The target was a HEPN domain-containing protein from Candidatus Bathyarchaeota archaeon, or possibly one domain of it.

Target sequence: MSEAKPSGDDYLFEIAVFLATSALNCMDEPHLYGPFRLLDALSKIVDLPKYAPCLKEDPFLQRIKAIVDEKKFLIMYNVEEFRRAIDEVVKMLAKELKRRYLETSDKEK

Starting antibody Fv, with heavy (HC) and light (LC) chains each numbered sequentially: VH: QVQLQQSGPGLVKPSGTLSLTCAVSGASSYLNQIRSWVRQSPGRGLEWIGGILDSDNIAYSPSLKSRVTMSVDQPKNQFSLHLTSVTAADTAVYYCARRRKDLTYWGQGTLVTVSS VL: DIQLTQSPSSLSVSVGDRVTITCRASQAIYKELAWYQQKPGKAPKLLLYAADKLASGVPSRFSGSGSGTDFTLTISSLQPEDFATYYCQHDLLALFFGGGTKVEIK

Computed backbone of the complex, before any changes:
Amino acid sequence: MSEAKPSGDDYLFEIAVFLATSALNCMDEPHLYGPFRLLDALSKIVDLPKYAPCLKEDPFLQRIKAIVDEKKFLIMYNVEEFRRAIDEVVKMLAKELKRRYLETSDKEK
Amino acid sequence: QVQLQQSGPGLVKPSGTLSLTCAVSGASSYLNQIRSWVRQSPGRGLEWIGGILDSDNIAYSPSLKSRVTMSVDQPKNQFSLHLTSVTAADTAVYYCARRRKDLTYWGQGTLVTVSS
Amino acid sequence: DIQLTQSPSSLSVSVGDRVTITCRASQAIYKELAWYQQKPGKAPKLLLYAADKLASGVPSRFSGSGSGTDFTLTISSLQPEDFATYYCQHDLLALFFGGGTKVEIK
């Protein structure tokens, strides 16, 4: 664990590095490593407000992170449950996105 | 050429801690890859101990989870295994391994004997 | 948990024989399966990855097939150096191995 906490700009750069190196590695890895690395990236993005004070922590995304951090390791034990966990996360995000869109549209009226 | 060189003591006393280090040469530590520890005891097959993607993504075998820790030293391109509270059942040949592209590279193996 | 069941557990065969070893996964693992050869006192050696792709430097007498749950390793004409134990392995984050198949001289 690093002794120095990165700045928000440094943390964002680290996510960019993670995404690019993960894409390169996926060219040569088993195909299911892709979903695992993408969930890991999602978890890192949820942590962005910890390093960028201008961003507020999002309790909904914190719930998503908790699910992802636990469920991503299902890839080792039960591929079908791993698929269902991803499907659940996608459905939760889609539902919440729709709710926020409707909330924003009401405010604009 | 990618090479994995293992180091650490081959004799450990009961209730002590087994500690091994795997040094990777000929490969970049920058890339996201699975580094693993595997063991093989006499009369049993290969048993996965745990795997490291990075310092925040370490997974352990459920049967060993309470006694095992792993770590990575990225600048030195090294990763380590620590297994506590050892018994004779932990006597085995321990291997480190690293996945890179279409290849898995193995260390030379270290026989660790748990004995008084 | 993903379990890999190999059969047979051992084979007695002669040089020149065609050898077939099977591996069954307890659930679909697509093509994420490797085959290893291990000789006494040595680390396992990768033979095949992604179910049917030959690893570098492995003779063409080795071949693999399968997808989903049922996988096969075939040695078309056994050579003296092929007497060894063979393992299938599901290689994602964990390195789950089958129980092994010992191929020994008849």
């Amino acid at each position: 664990m690093s002794e120095a906490k990165p700045s928000g700009d440094d943390y964002l750069f680290e996510i960019a590095v993670f995404l690019a190196t993960s894409a390169l590695n996926c060219m040569d890895e088993p195909h299911l490593y892709g979903p695992f690395r993408l969930l890991d990236a999602l978890s890192k993005i949820v942590d962005l407000p910890k390093y960028a004070p201008c961003l507020k922590e999002d309790p909904f995304l914190q719930r998503i992170k908790a699910i992802v951090d636990e469920k991503k390791f299902l890839i080792m034990y039960n591929v079908e449950e791993f698929r269902r966990a991803i499907d659940e996360v996608v459905k939760m995000l889609a539902k919440e996105l729709k709710r926020r869109y409707l909330e924003t549209s009401d405010k604009e009226k | 050429q990618v090479q994995l060189q293992q180091s650490g003591p081959g004799l450990v006393k009961p209730s002590g801690t087994l500690s091994l280090t795997c040094a990777v040469s000929g490969a970049s530590s920058y890339l996201n890859q699975i580094r693993s520890w595997v063991r093989q005891s006499p009369g049993r097959g290969l048993e996965w101990i745990g795997g490291i993607l990075d310092s925040d993504n370490i997974a352990y075998s459920p049967s060993l989870k309470s006694r095992v820790t792993m770590s990575v030293d990225q600048p030195k391109n090294q990763f380590s295994l620590h297994l506590t509270s050892v018994t004779a059942a932990d006597t085995a040949v321990y291997y480190c391994a690293r996945r890179r592209k279409d290849l898995t590279y193995w260390g030379q193996g270290t026989l660790v004997t748990v004995s008084s | 948990d993903i379990q890999l069941t190999q059969s047979p557990s051992s084979l007695s065969v002669s040089v020149g024989d065609r050898v077939t070893i099977t591996c069954r996964a307890s659930q679909a693992i697509y093509k994420e399966l490797a085959w290893y050869q291990q000789k006494p006192g040595k680390a396992p050696k990768l033979l095949l990855y992604a179910a049917d792709k030959l690893a570098s430097g492995v003779p063409s007498r080795f071949s693999g097939s399968g997808s989903g749950t049922d996988f096969t390793l075939t040695i078309s004409s056994l050579q003296p150096e092929d007497f060894a134990t063979y393992y299938c392995q599901h290689d994602l984050l964990a390195l789950f191995f089958g129980g092994g198949t010992k191929v020994e001289i008849k």

All structures and binding outcomes here were computed, not measured.

## Round 1: HC K101->R

HC K101, in CDR-H3, rested against target D28. The swap was expected to raise affinity and became the running best. Arginine kept that contact, and its backbone formed a hydrogen bond with the backbone of D28. It may have seated the loop better while preserving a positive charge beside the acid.

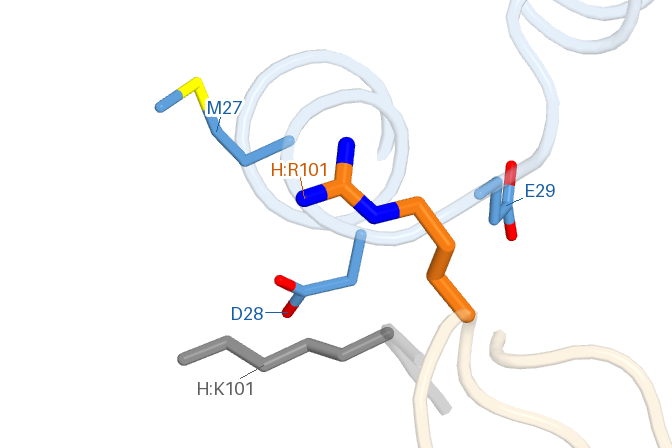
HC K101->R near target M27, D28 and E29, with the old side chain gray, the new one orange and the target blue. Throughout, dashed lines are the polar contacts of just the one model drawn; the discussion ignores those that don't recur across predictions.

## Round 2: LC A94->T and LC F96->Y

In CDR-L3, LC A94 touched target M76 and LC F96 touched target Y77. After these swaps, the binder showed a large predicted loss in affinity, and both were dropped. No reliable pose emerged. Each added a hydroxyl and some bulk, which this greasy patch may not accommodate, but neither was tested alone.

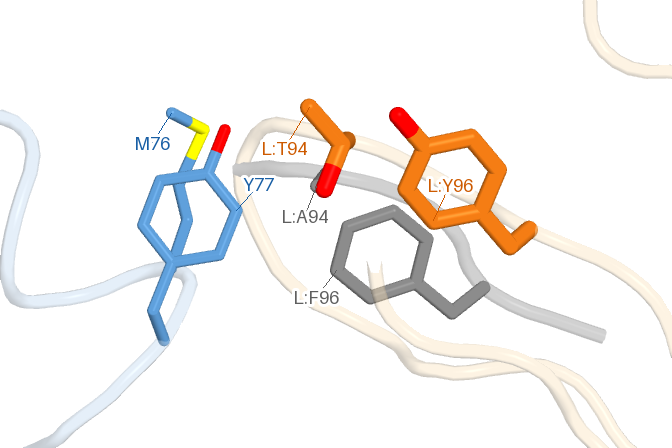
LC A94->T and LC F96->Y with target M76 and Y77.

## Round 3: HC A59->S and LC D91->R

HC A59, in CDR-H2, lay against target M76, while LC D91, in CDR-L3, grazed target P30. The double variant was predicted to bind far less tightly than the running best and was discarded. It could not be placed with confidence. Either a polar serine beside methionine or the bulky charge reversal could have been responsible.

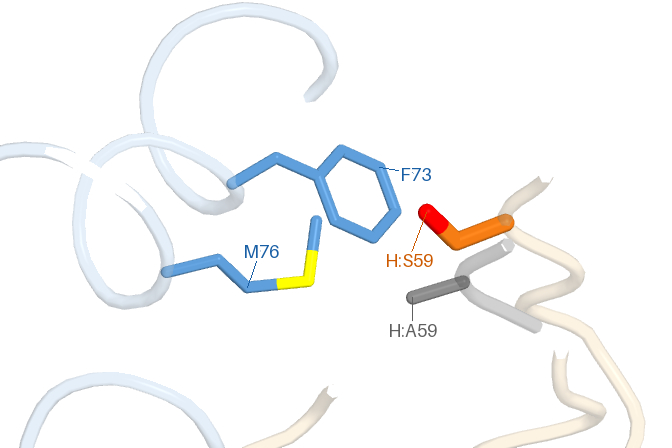
HC A59->S with target F73 and M76.

## Round 4: HC R100->Y

HC R100, in CDR-H3, formed a salt bridge with target D28. When introduced, tyrosine improved predicted binding and was carried forward. It only brushed target L24 and N25, so its own contacts did not explain the gain. A shift nearby may have helped: HC R101 reached target L24, and HC N32 reached target F18 and S22, although other contacts were lost.

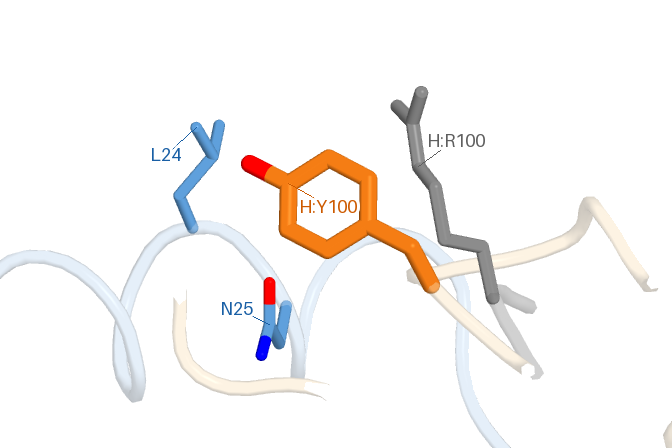
HC R100->Y beside target L24 and N25.

## Round 5: LC L92->I

LC L92, in CDR-L3, nestled among target L32, Y33 and I75. The swap rendered the binder neither more nor less potent in the prediction, and the running best stayed. Isoleucine met the same residues, suggesting that this hydrophobic pocket accepted either branching pattern.

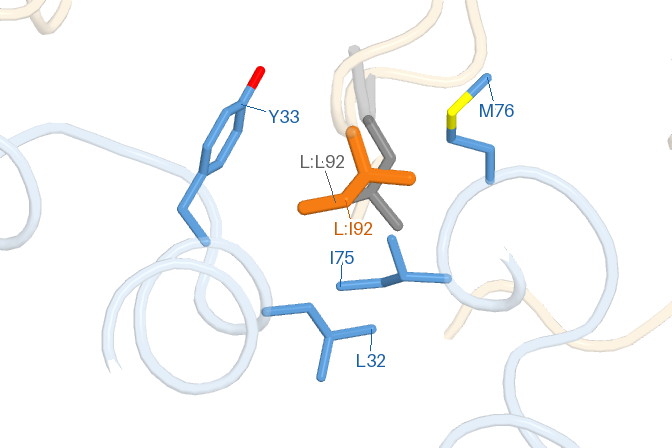
LC L92->I with target L32, Y33, I75 and M76.

## Round 6: HC D54->G

HC D54, in CDR-H2, made a salt bridge with target K44. Glycine was expected to leave affinity about intact and was not adopted. It had no lasting contact, but HC D56 took over the bridge and HC L53 settled against target Y33 and R37, which probably compensated.

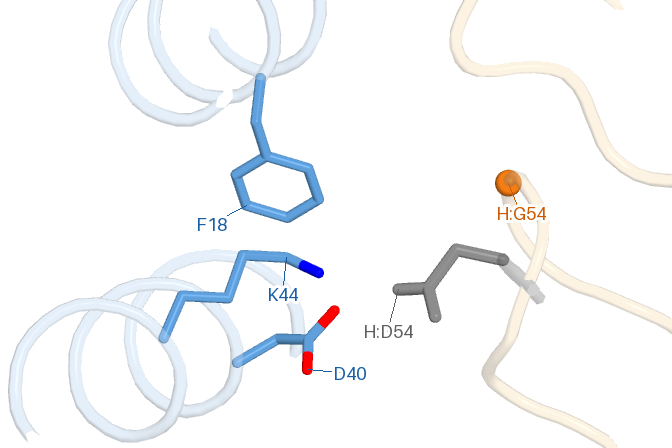
HC D54->G near target F18, D40 and K44.

## Round 7: LC E32->R

LC E32, in CDR-L1, touched target P30 and L32 and hydrogen-bonded to the backbone of the latter. After the swap, modelled affinity fell far below the running best, so glutamate stayed. No dependable pose was found. A carboxylate can accept a hydrogen bond from a backbone NH, a role that the longer, positive arginine probably could not fill.

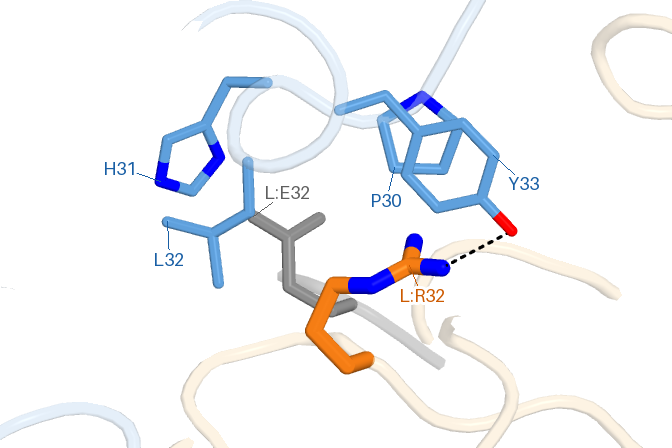
LC E32->R with target P30, H31, L32 and Y33.

## Round 8: LC L93->R

LC L93, in CDR-L3, packed against target Y33, F36 and M76, and its backbone hydrogen-bonded to Y33. Taken alone, the arginine variant was predicted to bind much less tightly and was set aside. Its pose was uncertain. Burying a charge among aromatic rings and methionine was likely too costly.

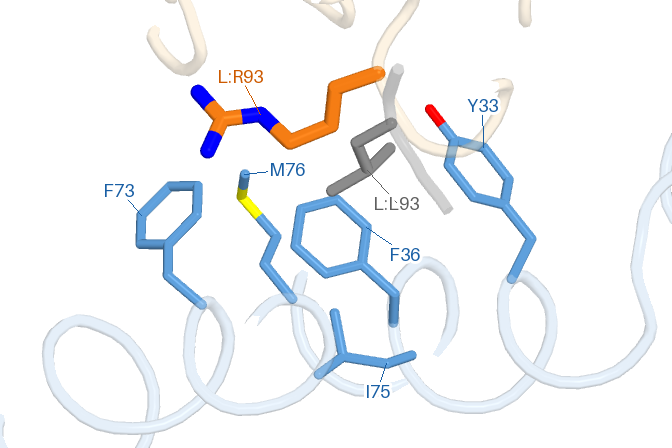
LC L93->R with target Y33, F36, F73, I75 and M76.

## Round 9: LC L92->E

LC L92 still occupied the pocket formed by target L32, Y33 and I75. Introducing glutamate severely impaired predicted binding, and leucine remained. Of those pocket contacts, only I75 survived, and LC E32 also lost its packing on target L32. Given that isoleucine was tolerated, the pocket appeared to need a nonpolar side chain.

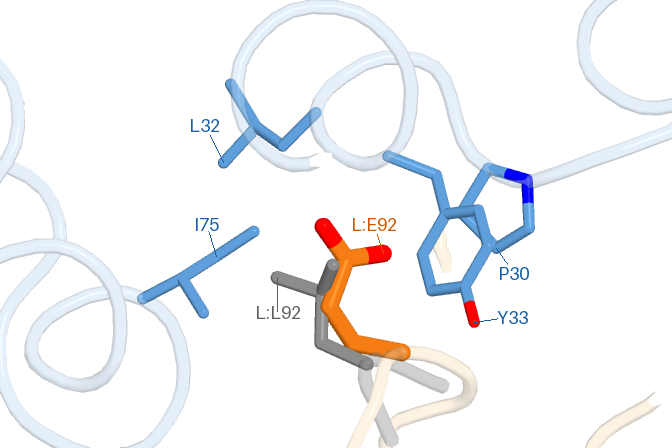
LC L92->E with target P30, L32, Y33 and I75.

## Round 10: HC I34->L and LC E32->D

HC I34, in CDR-H1, leaned on target Y33, while LC E32 held target P30 and L32. The pair rendered the binder more potent in the prediction and became the running best. Leucine only skimmed Y33, which HC L53 now contacted. Aspartate touched target P30 and H31 and hydrogen-bonded to the H31 backbone. The shorter acid may have suited this stretch, but neither swap could be credited separately.

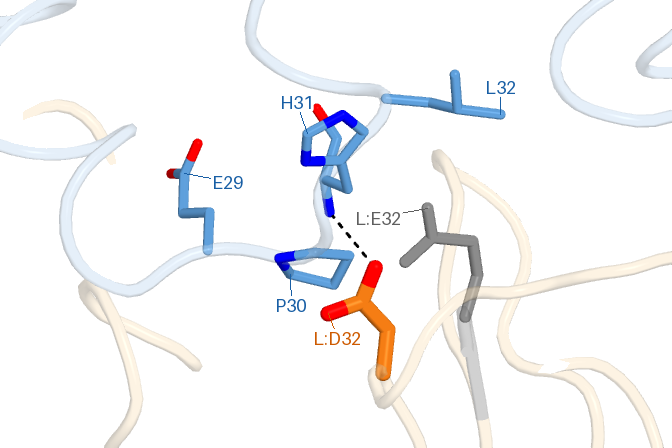
LC E32->D with target E29, P30, H31 and L32.

## Round 11: HC N57->L and LC L93->V

HC N57, in CDR-H2, touched target F36 and hydrogen-bonded to target D40 and K72. LC L93 contacted target F73 and M76, with a backbone hydrogen bond to target Y33. The swaps were expected to lower affinity sharply and were rejected. Leucine lay against F36 and F73 but could not make asparagine's hydrogen bonds, while the smaller valine kept only M76. Either loss could have mattered.

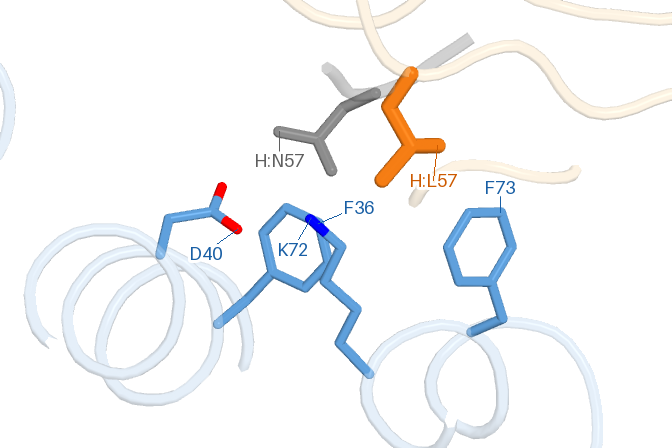
HC N57->L with target F36, D40, K72 and F73.

## Round 12: LC A28->M and LC D32->Y

In CDR-L1, LC A28 was marginally in reach of target V79, and LC D32 touched target P30 and H31, bonding to the H31 backbone. After these swaps, the binder showed a steep predicted loss in affinity, and neither was kept. Methionine stayed peripheral. Tyrosine added packing on target L32 but lost the hydrogen bond, and HC R99 lost its salt bridge to target E29. Removing the acid was a plausible cause, in line with round 7, though it was not isolated here.

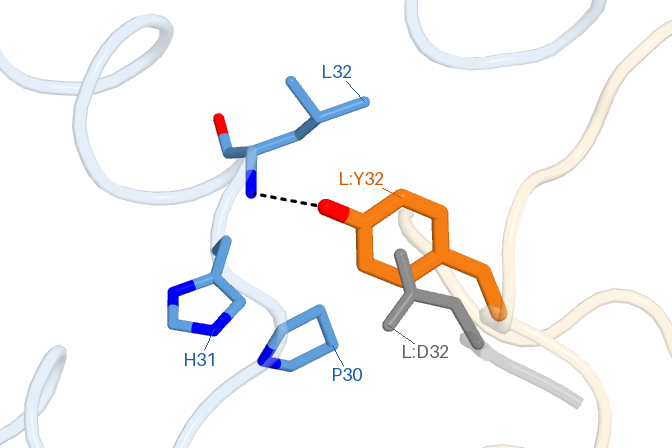
LC D32->Y with target P30, H31 and L32.

## Round 13: HC D102->L and LC L92->I

HC D102, in CDR-H3, pressed against the like-charged target D28, and LC L92 sat among target L32, Y33 and I75. This variant was predicted to bind more tightly and became the running best. Both new side chains kept those contacts, and LC D91 gained packing on Y33. Since LC L92->I alone had been neutral in an earlier background, relief of repulsion at D28 was the likelier explanation.

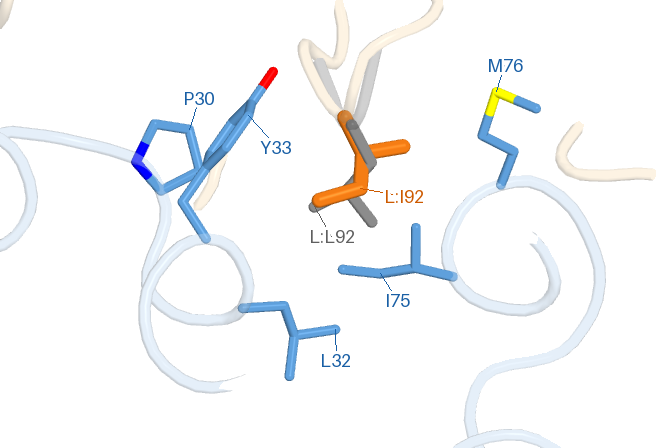
LC L92->I with target P30, L32, Y33, I75 and M76.

## Round 14: LC Y30->W

LC Y30, in CDR-L1, lay against target H31 and hydrogen-bonded to target R83. When introduced, tryptophan had essentially no effect on predicted binding, so tyrosine stayed. The larger ring kept H31 and reached target L32 and V79, apparently offsetting the lost bond to R83.

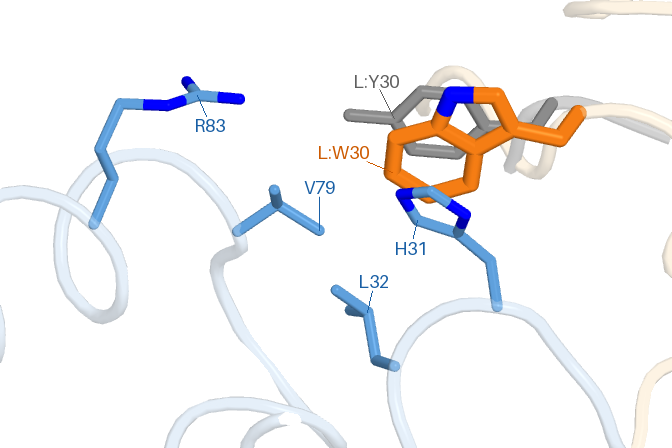
LC Y30->W with target H31, L32, V79 and R83.

## Round 15: HC Q33->Y

HC Q33, in CDR-H1, had no persistent target contact. Tyrosine rendered the binder less potent in the prediction and was dropped. It reached target N25, but HC L53 lost target Y33 and HC D54 lost a salt bridge to target R37. The added bulk may have displaced CDR-H2.

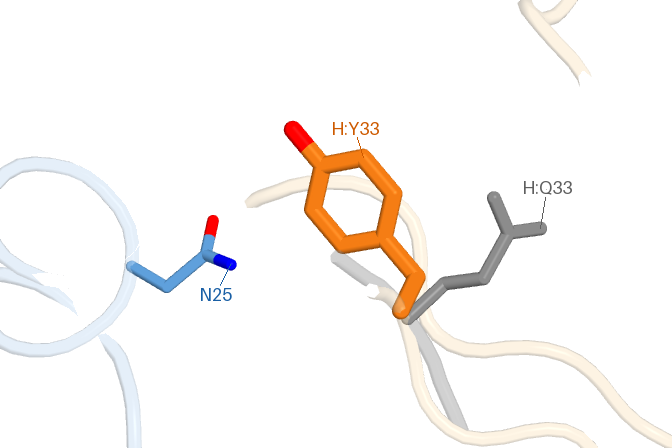
HC Q33->Y beside target N25.

## The final design

The best design overall came from round 13 and was predicted to bind far better than the start, with a confidently modelled interface. It carried HC I34->L, R100->Y, K101->R and D102->L, plus LC E32->D and L92->I.

Final sequence: VH: QVQLQQSGPGLVKPSGTLSLTCAVSGASSYLNQLRSWVRQSPGRGLEWIGGILDSDNIAYSPSLKSRVTMSVDQPKNQFSLHLTSVTAADTAVYYCARRYRLLTYWGQGTLVTVSS VL: DIQLTQSPSSLSVSVGDRVTITCRASQAIYKDLAWYQQKPGKAPKLLLYAADKLASGVPSRFSGSGSGTDFTLTISSLQPEDFATYYCQHDILALFFGGGTKVEIK

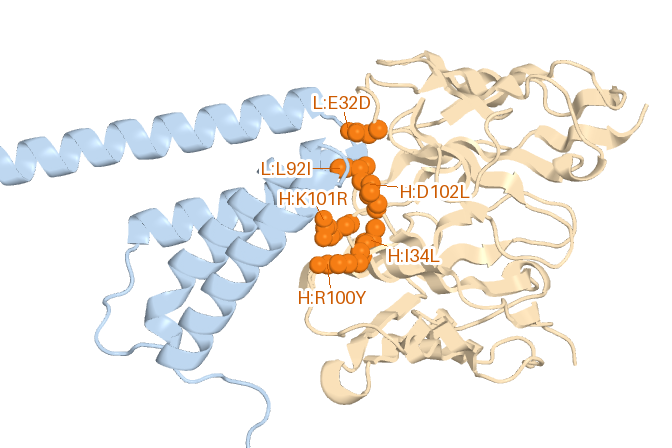
The final complex, with the target pale blue, the binder pale orange and side chains that differ from the start as orange spheres.

## What the predictions favored

The predictions favored nonpolar side chains against target L32, Y33, F36, F73, I75 and M76: leucine or isoleucine at LC 92 and leucine at LC 93. HC A59, LC A94 and LC F96 also covered M76, and paired swaps that added hydroxyls there fared badly.

Near the acidic target D28 and E29, the preferred CDR-H3 had arginines at HC 99 and 101, tyrosine at HC 100 and an uncharged leucine at HC 102. The target backbone at H31 and L32 favored an acid at LC 32. HC N32 supplied hydrogen bonds to target T21, S22 and N25, and HC N57 to target D40 and K72. LC 30 accepted tyrosine or tryptophan, and HC D54 appeared dispensable.

The predictions argued against charges at LC 92 or 93, arginine at LC 32, tyrosine at HC 33 and, less certainly, trading the hydrogen bonds of HC N57 or LC D32 for extra packing.